The starting design is a 72-residue minibinder that lays a strand and a helix against its target, a WG repeat-containing protein from Acidovorax.

Target sequence: MTQTASATPCLAKVPLDADRQAYALLIVHADRAIAPQPALRQVVEFESTPHGGFISAAQAHDGGWGYINEQGQWLVPPTLDNARGFTEDGVARFCRAGRWGYLNLLGQEVIAPQFDDARPLRNGLAAVKTGPHAWRIIDLQGQFTCAATFADLGNFGAVGLAPAQPWDPDRGLPLWGYVDHRGQ

Starting binder sequence: MSEEVTVETVDDGVEEGDELLVSFSFRVLSSAKDSIVNVVLDFLRSYGLLAKIEVVTRGEITTVYVRVYRRR

The predicted pose of the binder on its target:
């Protein structure tokens, strides 16, 4: 006989100061409550996982970023330089030692930290910075989808297009356009 | 068939002028309500915060309403 656990736990974030630099987190399940200690500096919104649990990027009181579950346990220890929430593709960008990569809803690295900067991975595509004025397009496996390099490259939207600014030092003000995964 | 509803309140000494920081509510098993409310109170008190809590029990499900205050 399997007892049905409560559906979604309640998450309460209690601000501890007027400038909202720290929050006390309370997680309430149907049969118990958990108050992780010490207080967190920040918590991003919990996202559901395929296993029926929840995961959130969070910043520990000492400033390190990681990912916590609905039990208040760190799935990814709070030693990252930065961490962001998950997209619909089930991946989140994070920064370790100045380099950006992506991890999944289990906290596993799917693209090792290697980029100078990274944008959200959506609809199977992301913009990543490989050097000065050098943004490129990657897929879910971290593979470059084309040879093109852009001075700047924005977020890919639902139709697989992102705003792009080509690198051309000989022309005046560069124009923004939209590109697909082929750079077109 | 009539349902038995009980309402309990906890007021941790909230006064006029205390600053309301946040309100939230949650549903729990009635068998766990007392232990959960105690965890919530201990949690808030450990940060020097005050609470008004309303505990509404209907059958096996209890709803807990929490208002959290800071002394001005």
């Amino acid at each position: 006989m399997t007892q049905t656990a409560s559906a979604t736990p309640c998450l309460a974030k209690v601000p501890l100061d007027a400038d909202r630099q720290a929050y006390a987190l309370l997680i309430v399940h149907a049969d118990r409550a958990i108050a992780p200690q010490p207080a967190l500096r920040q918590v991003v919104e919990f996202e559901s996982t395929p296993h029926g649990g929840f995961i959130s990027a969070a910043q520990a009181h000492d400033g390190g970023w990681g990912y916590i579950n609905e039990q208040g346990q760190w799935l990814v220890p709070p030693t990252l330089d930065n961490a962001r929430g998950f997209t619909e593709d089930g991946v989140a960008r994070f920064c370790r030692a100045g380099r950006w990569g992506y991890l999944n809803l289990l906290g596993q690295e799917v693209i090792a930290p290697q980029f100078d900067d990274a944008r959200p991975l959506r609809n199977g595509l992301a913009a990543v910075k490989t050097g000065p004025h050098a943004w490129r397009i990657i897929d879910l496996q971290g593979q470059f989808t084309c040879a093109a390099t852009f001075a700047d490259l924005g977020n890919f939207g639902a139709v697989g297009l992102a705003p792009a600014q080509p690198w051309d030092p000989d022309r005046g003000l560069p124009l923004w356009g939209y590109v697909d995964h082929r750079g077109q | 068939m009539s349902e038995e509803v009980t309402v309990e309140t906890v007021d941790d000494g909230v006064e006029e002028g205390d600053e309301l920081l946040v309100s939230f509510s949650f549903r729990v098993l009635s068998s766990a309500k007392d232990s959960i409310v105690n965890v919530v109170l201990d949690f808030l008190r450990s940060y020097g915060l005050l609470a008004k809590i309303e505990v509404v029990t209907r059958g096996e499900i209890t709803t807990v309403y929490v208002r959290v205050y800071r002394r001005r």

On the binder's second strand, V22, F24 and F26 cover the target's V14, A12, L26, C10 and V28, while binder L29 forms a backbone-to-backbone hydrogen bond with target A30. Along the helix, binder I36, V39, V40, F43 and Y47 meet a largely nonpolar surface that includes the target's A24, L26 and the loop from D31 to A39. All structures here, and all verdicts on whether a mutation helps, harms or preserves binding, are computed rather than measured.

In this model, L44→F appears to leave the binder worse at binding the target. The helix leucine only grazes target V14, whereas phenylalanine rests against both V14 and L26, and the neighboring binder F43 loses touch with V14. Crowding is possible, but the contacts do not settle the cause. The starting design remains the running best.

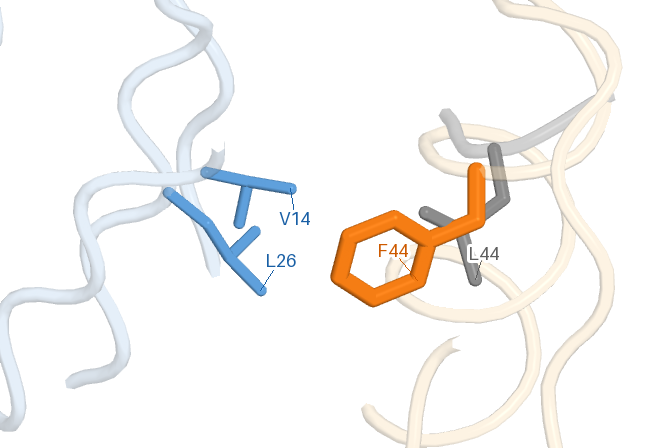
L44→F beside target V14 and L26, with the old side chain in gray, the new one in orange and target residues in blue. In every panel, a dashed line is a polar contact in that particular model; a bond that most other predictions lack is treated as absent in the text.

The binder with L29→S should bind the target about as avidly as the running best. Serine gives up leucine's nonpolar contact with target A30 but keeps the backbone hydrogen bond, which suggests that the main chain matters most at this strand position. The mutation is not retained.

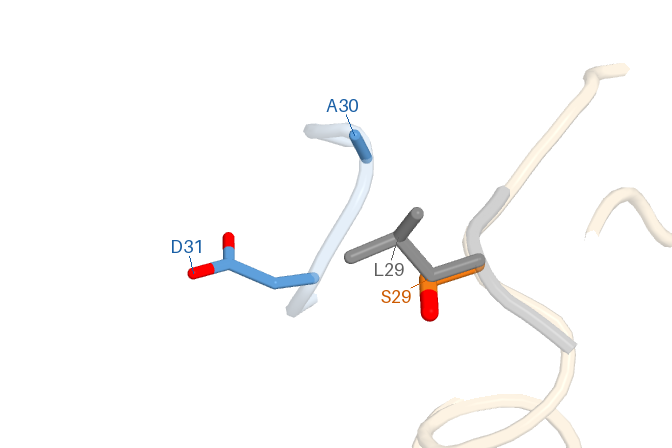
L29→S with target A30 and D31.

The binder is changed by V39→F/R70→E, and what is predicted to follow is stronger binding. On the helix, valine reaches only target A33, while phenylalanine spans L26, A33, I34 and A35, a nonpolar patch suited to a broad ring. On the fourth strand, arginine skims target L16, D17 and A18; glutamate lies against D17, despite their like charges, and hydrogen-bonds to the backbone of A18. Binder L21 also gains contact with target D17 and A18 and a backbone hydrogen bond to R20. The gain cannot be divided between the mutations, and both enter the new running best.

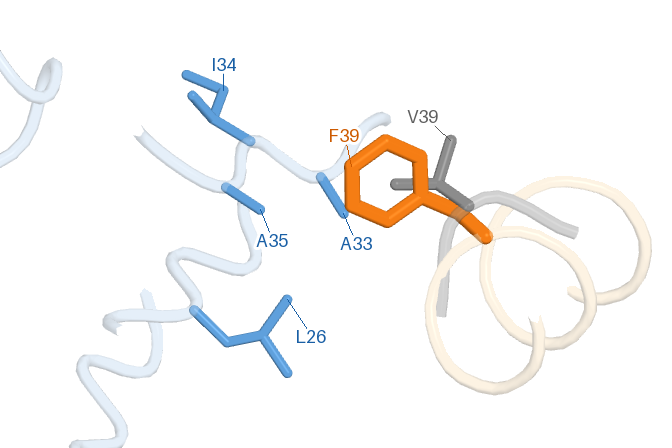
V39→F with target L26, A33, I34 and A35.

F26→I/L29→W, in the binder's second strand, is expected to have a neutral influence on binding. Isoleucine meets the same target residues as phenylalanine, C10 and V28. Tryptophan preserves the backbone bond to target A30 and extends to A5 and D31. Elsewhere, binder F24 exchanges target V14 for C10, and binder I36 reaches target V28. The extra contacts bring no net benefit, and neither mutation is kept.

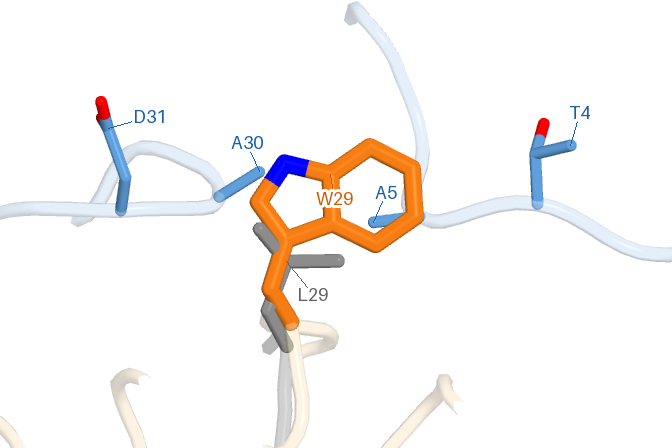
L29→W with target T4, A5, A30 and D31.

F24→Y/I36→N appears, in the model, to leave the binder far worse at binding the target. In the running best, binder F24 covers target A12, V14 and L26, and binder I36 leans on D31 and R32. The variant cannot be placed reliably, so its contacts are unknown. Both mutations put polar groups on nonpolar side chains, which can be costly to bury, but this pair alone cannot show which is responsible. Both are discarded.

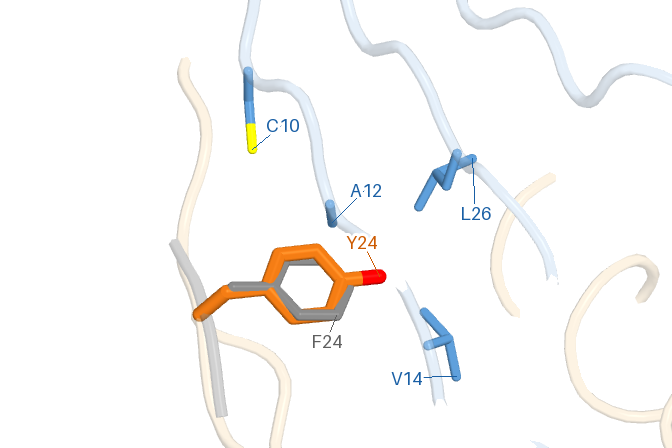
F24→Y, with the variant overlaid on the earlier design's pose, near target C10, A12, V14 and L26.

With L29→R/Y47→H, the binder should hold the target about as avidly as the running best does. Arginine keeps the backbone bond to target A30 and trades leucine's nonpolar contact for a salt bridge to D31. On the helix, histidine still touches target L16 and A24 but loses tyrosine's contact with A39 and its hydrogen bond to Q37. The changes may offset each other, or each may matter little. The running best stands.

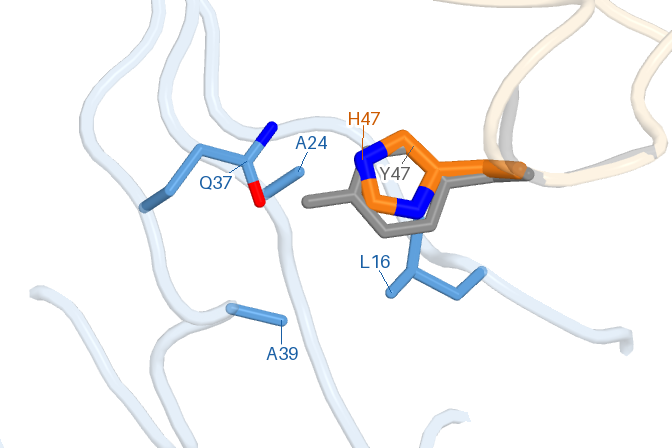
Y47→H with target L16, A24, Q37 and A39.

The binder's second strand is changed by E19→Y, with no net effect predicted for binding. Glutamate hardly reaches target A18, and tyrosine settles against it. An alanine in a loop offers a ring little surface to bury, which may be why the contact earns nothing. Glutamate stays.

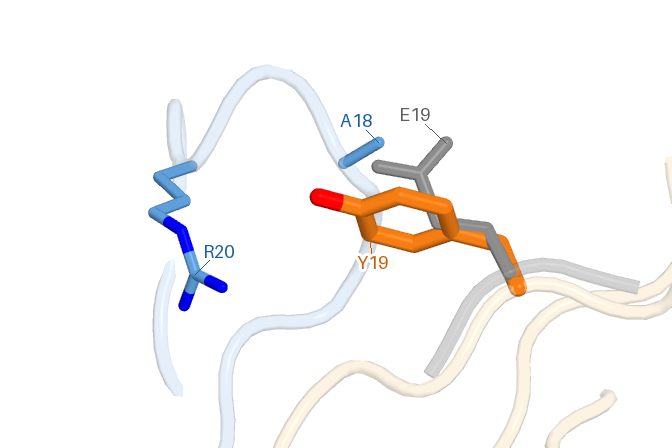
E19→Y with target A18 and R20.

V40→R, within the binding helix, is predicted to disfavor binding strongly. Valine sits against target L26, in the middle of the nonpolar face, and with arginine no dependable arrangement of the complex emerges. A long, charged side chain probably finds neither room nor a compensating partner there. Valine is retained.

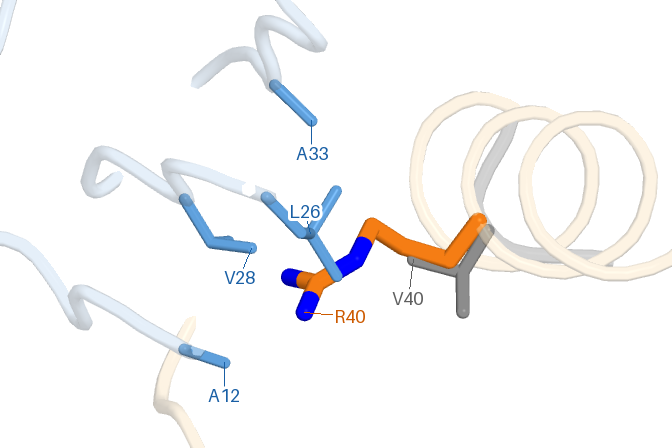
V40→R, with the variant superimposed on the earlier design's pose, near target A12, L26, V28 and A33.

In this model, L29→D/F39→Y seems to leave the binder no better or worse at binding. Aspartate maintains both the contact and the backbone bond with target A30. Tyrosine covers target A33, I34 and A35 as phenylalanine does, losing L26 but adding a hydrogen bond to the backbone of A35. Either aromatic ring appears acceptable on this patch. Neither mutation is carried forward.

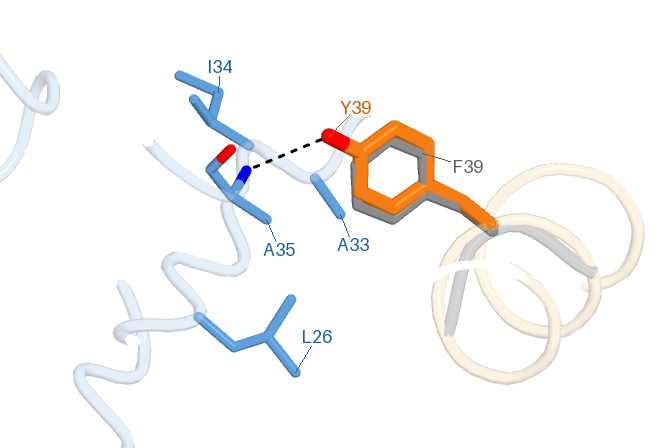
F39→Y with target L26, A33, I34 and A35.

The binder with L21→Y/F39→L should bind the target less avidly than the running best. On the strand, L21 touches target P15, D17 and A18 and makes its backbone bond to R20; tyrosine engages only P15, where it hydrogen-bonds to the backbone. On the helix, leucine at 39 retains only target A33. Binder F24, L49 and E70 also lose target V14, L16 and D17, respectively. Thinner coverage at both sites plausibly explains the decline, though their shares are unknown, and the pair is dropped.

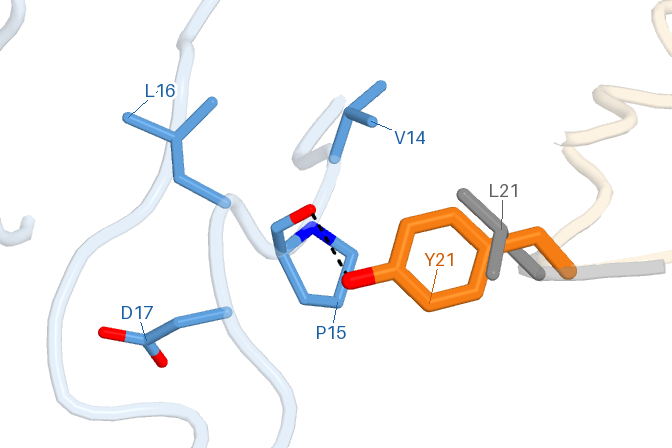
L21→Y, with the old binder overlaid on the new pose, near target V14, P15, L16 and D17.

The binder's helix is changed by I36→W, and the predicted consequence is a severe impairment of binding. Isoleucine fits against target D31 and R32, whereas the tryptophan variant has no trustworthy placement. The indole is probably too bulky for the space beside this loop. Together with the asparagine variant, this hints that both size and polarity matter here. The running best is unchanged.

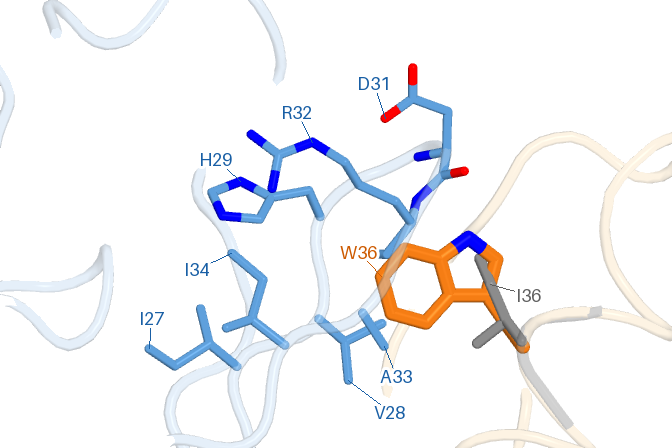
I36→W, with the variant laid over the earlier design's pose, beside target I27, V28, H29, D31, R32, A33 and I34.

F24→Y, made alone in the binding strand, has a neutral influence on predicted binding. Tyrosine keeps target A12 and gives up V14 and L26, but touches K13 and hydrogen-bonds to its backbone, perhaps repaying the lost burial. The large loss with F24→Y/I36→N therefore points to the asparagine, alone or in combination. Phenylalanine stays.

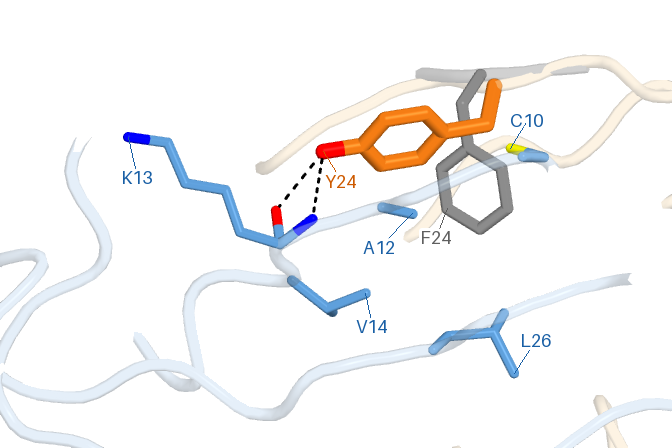
F24→Y with target C10, A12, K13, V14 and L26.

As modelled, E70→K leaves the binder neither better nor worse at binding the target. Lysine abandons glutamate's contact with target D17 and its hydrogen bond to A18, and merely brushes L16. Since those interactions seem dispensable, V39→F becomes the likelier source of the earlier gain, although it is not tested alone. Glutamate is kept.

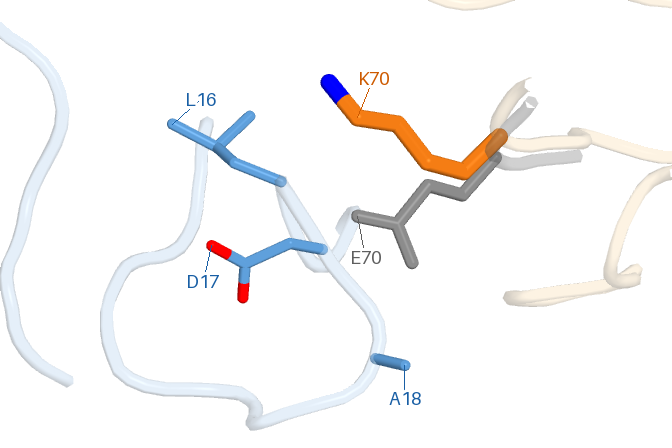
E70→K with target L16, D17 and A18.

The binder with A32→G/I36→L should bind the target more avidly than the running best. In the loop before the helix, alanine touches target D31, while glycine makes no lasting contact. Leucine meets target D31 and R32 just as isoleucine does, so the contacts leave the gain unexplained. Glycine may ease the turn, or leucine, of similar size but differently branched, may suit the helix better. Both pass into the new running best.

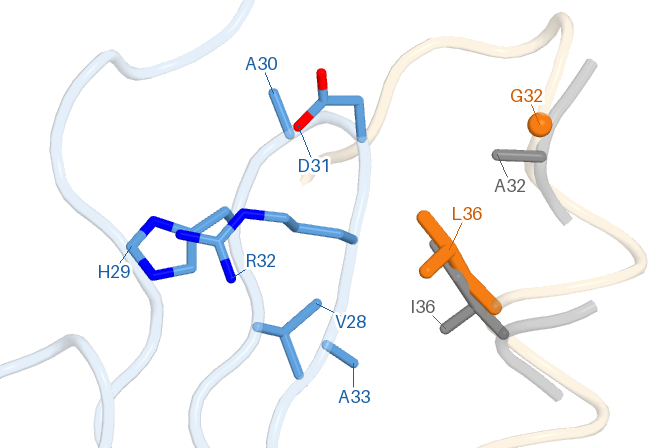
I36→L and A32→G with target V28, H29, A30, D31, R32 and A33.

The binder is changed by F43→M, and enhanced binding is expected to follow. Phenylalanine on the helix touches target V14, A24, L26 and A35; methionine touches only L26, while binder V68, on the fourth strand, now reaches target V14. A slimmer, flexible nonpolar side chain may let the surfaces settle together more comfortably, so wider contact by one residue need not mean a better fit. This variant becomes the running best.

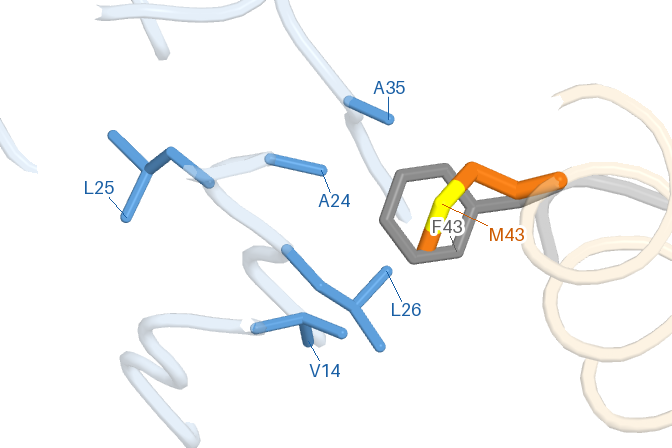
F43→M with target V14, A24, L25, L26 and A35.

F39→Q/L49→F, within the binding region, strongly disfavors binding in the prediction. Glutamine leaves the patch of target L26, A33, I34 and A35, instead touching R32 and hydrogen-bonding to the backbone of A33. In the loop after the helix, phenylalanine adds target V14 to leucine's contact with L16. Binder L36 gains target V28 and binder M43 gains A33 and I34, but binder L21 loses D17 and A18, and F24 loses V14. Removing the ring at 39 is a plausible cause, consistent with the leucine variant, though L49→F may contribute. Neither is kept.

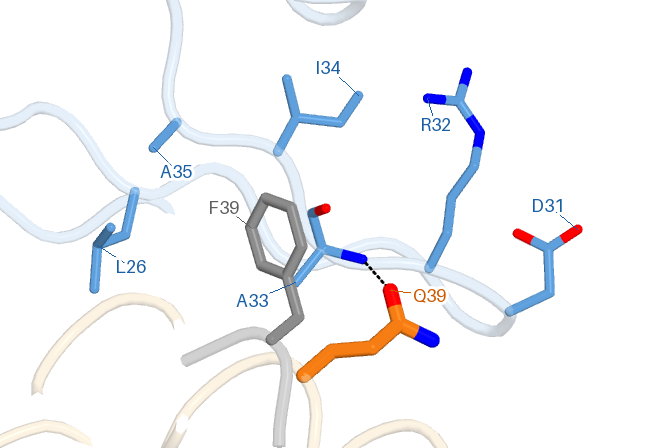
F39→Q with target L26, D31, R32, A33, I34 and A35.

In this model, S25→I/L29→F appears to leave the binder much worse at binding the target. Serine lightly touches target C10 and leucine is anchored to A30, but neither replacement holds a stable contact. The binder shifts, the backbone bond to A30 is lost, binder F24 and V68 leave target V14, and binder I61 leaves A5. Because position 29 accepts even tryptophan in another variant, suspicion falls on S25→I or the combination, without proof. Both are discarded.

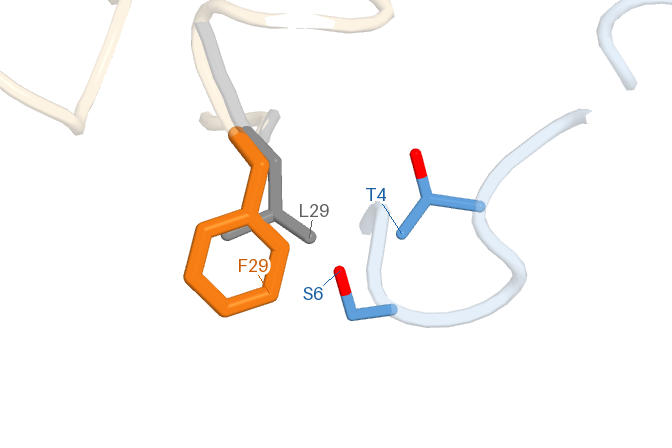
L29→F, with the old binder superimposed on the new pose, near target T4 and S6.

The best design overall carries A32→G/I36→L/V39→F/F43→M/R70→E. It is predicted to bind far better than the starting design, and its interface is modelled with confidence.

Final binder sequence: MSEEVTVETVDDGVEEGDELLVSFSFRVLSSGKDSLVNFVLDMLRSYGLLAKIEVVTRGEITTVYVRVYERR

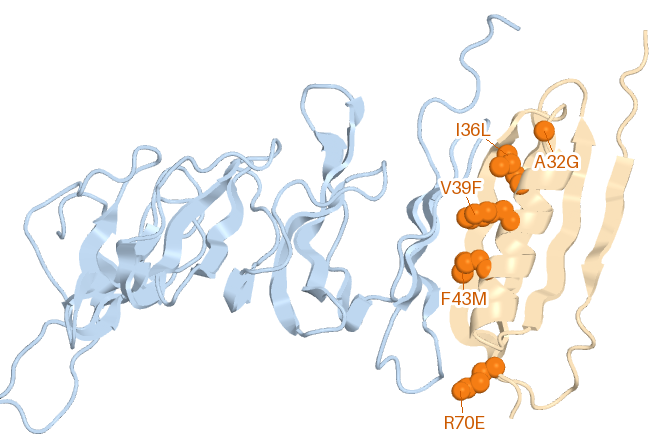
The whole final complex, with the target in pale blue, the binder in pale orange and the side chains that differ from the start as orange spheres.

For this target, the predictions favor a well-fitted nonpolar face, with the binder's helix converging on target L26 and the nearby loop. Binder position 36 does best with a medium aliphatic residue beside target D31 and R32, here leucine accompanied by glycine at 32. Position 39 appears to want an aromatic ring over target A33, I34 and A35. Position 40 is served by a small nonpolar valine, and 43 by methionine in preference to phenylalanine.

Along the binder's strand, the favored design has L21 against target P15, D17 and A18, a ring at 24 over A12, a hydrophobic side chain at 26 over C10 and V28, and a backbone hydrogen bond from 29 to A30. The side chain at 29 can vary widely while that bond survives, and the mutations tried at 19 and 70 on the running best with F39 make little difference.

The predictions argue against arginine at 40, tryptophan at 36 and phenylalanine at 44. Less certainly, because they appear only in pairs, they also count against asparagine at 36, leucine or glutamine at 39, and the accompanying L21→Y and L49→F, as well as S25→I/L29→F. Added bulk is favored only where the target seems to have room for it.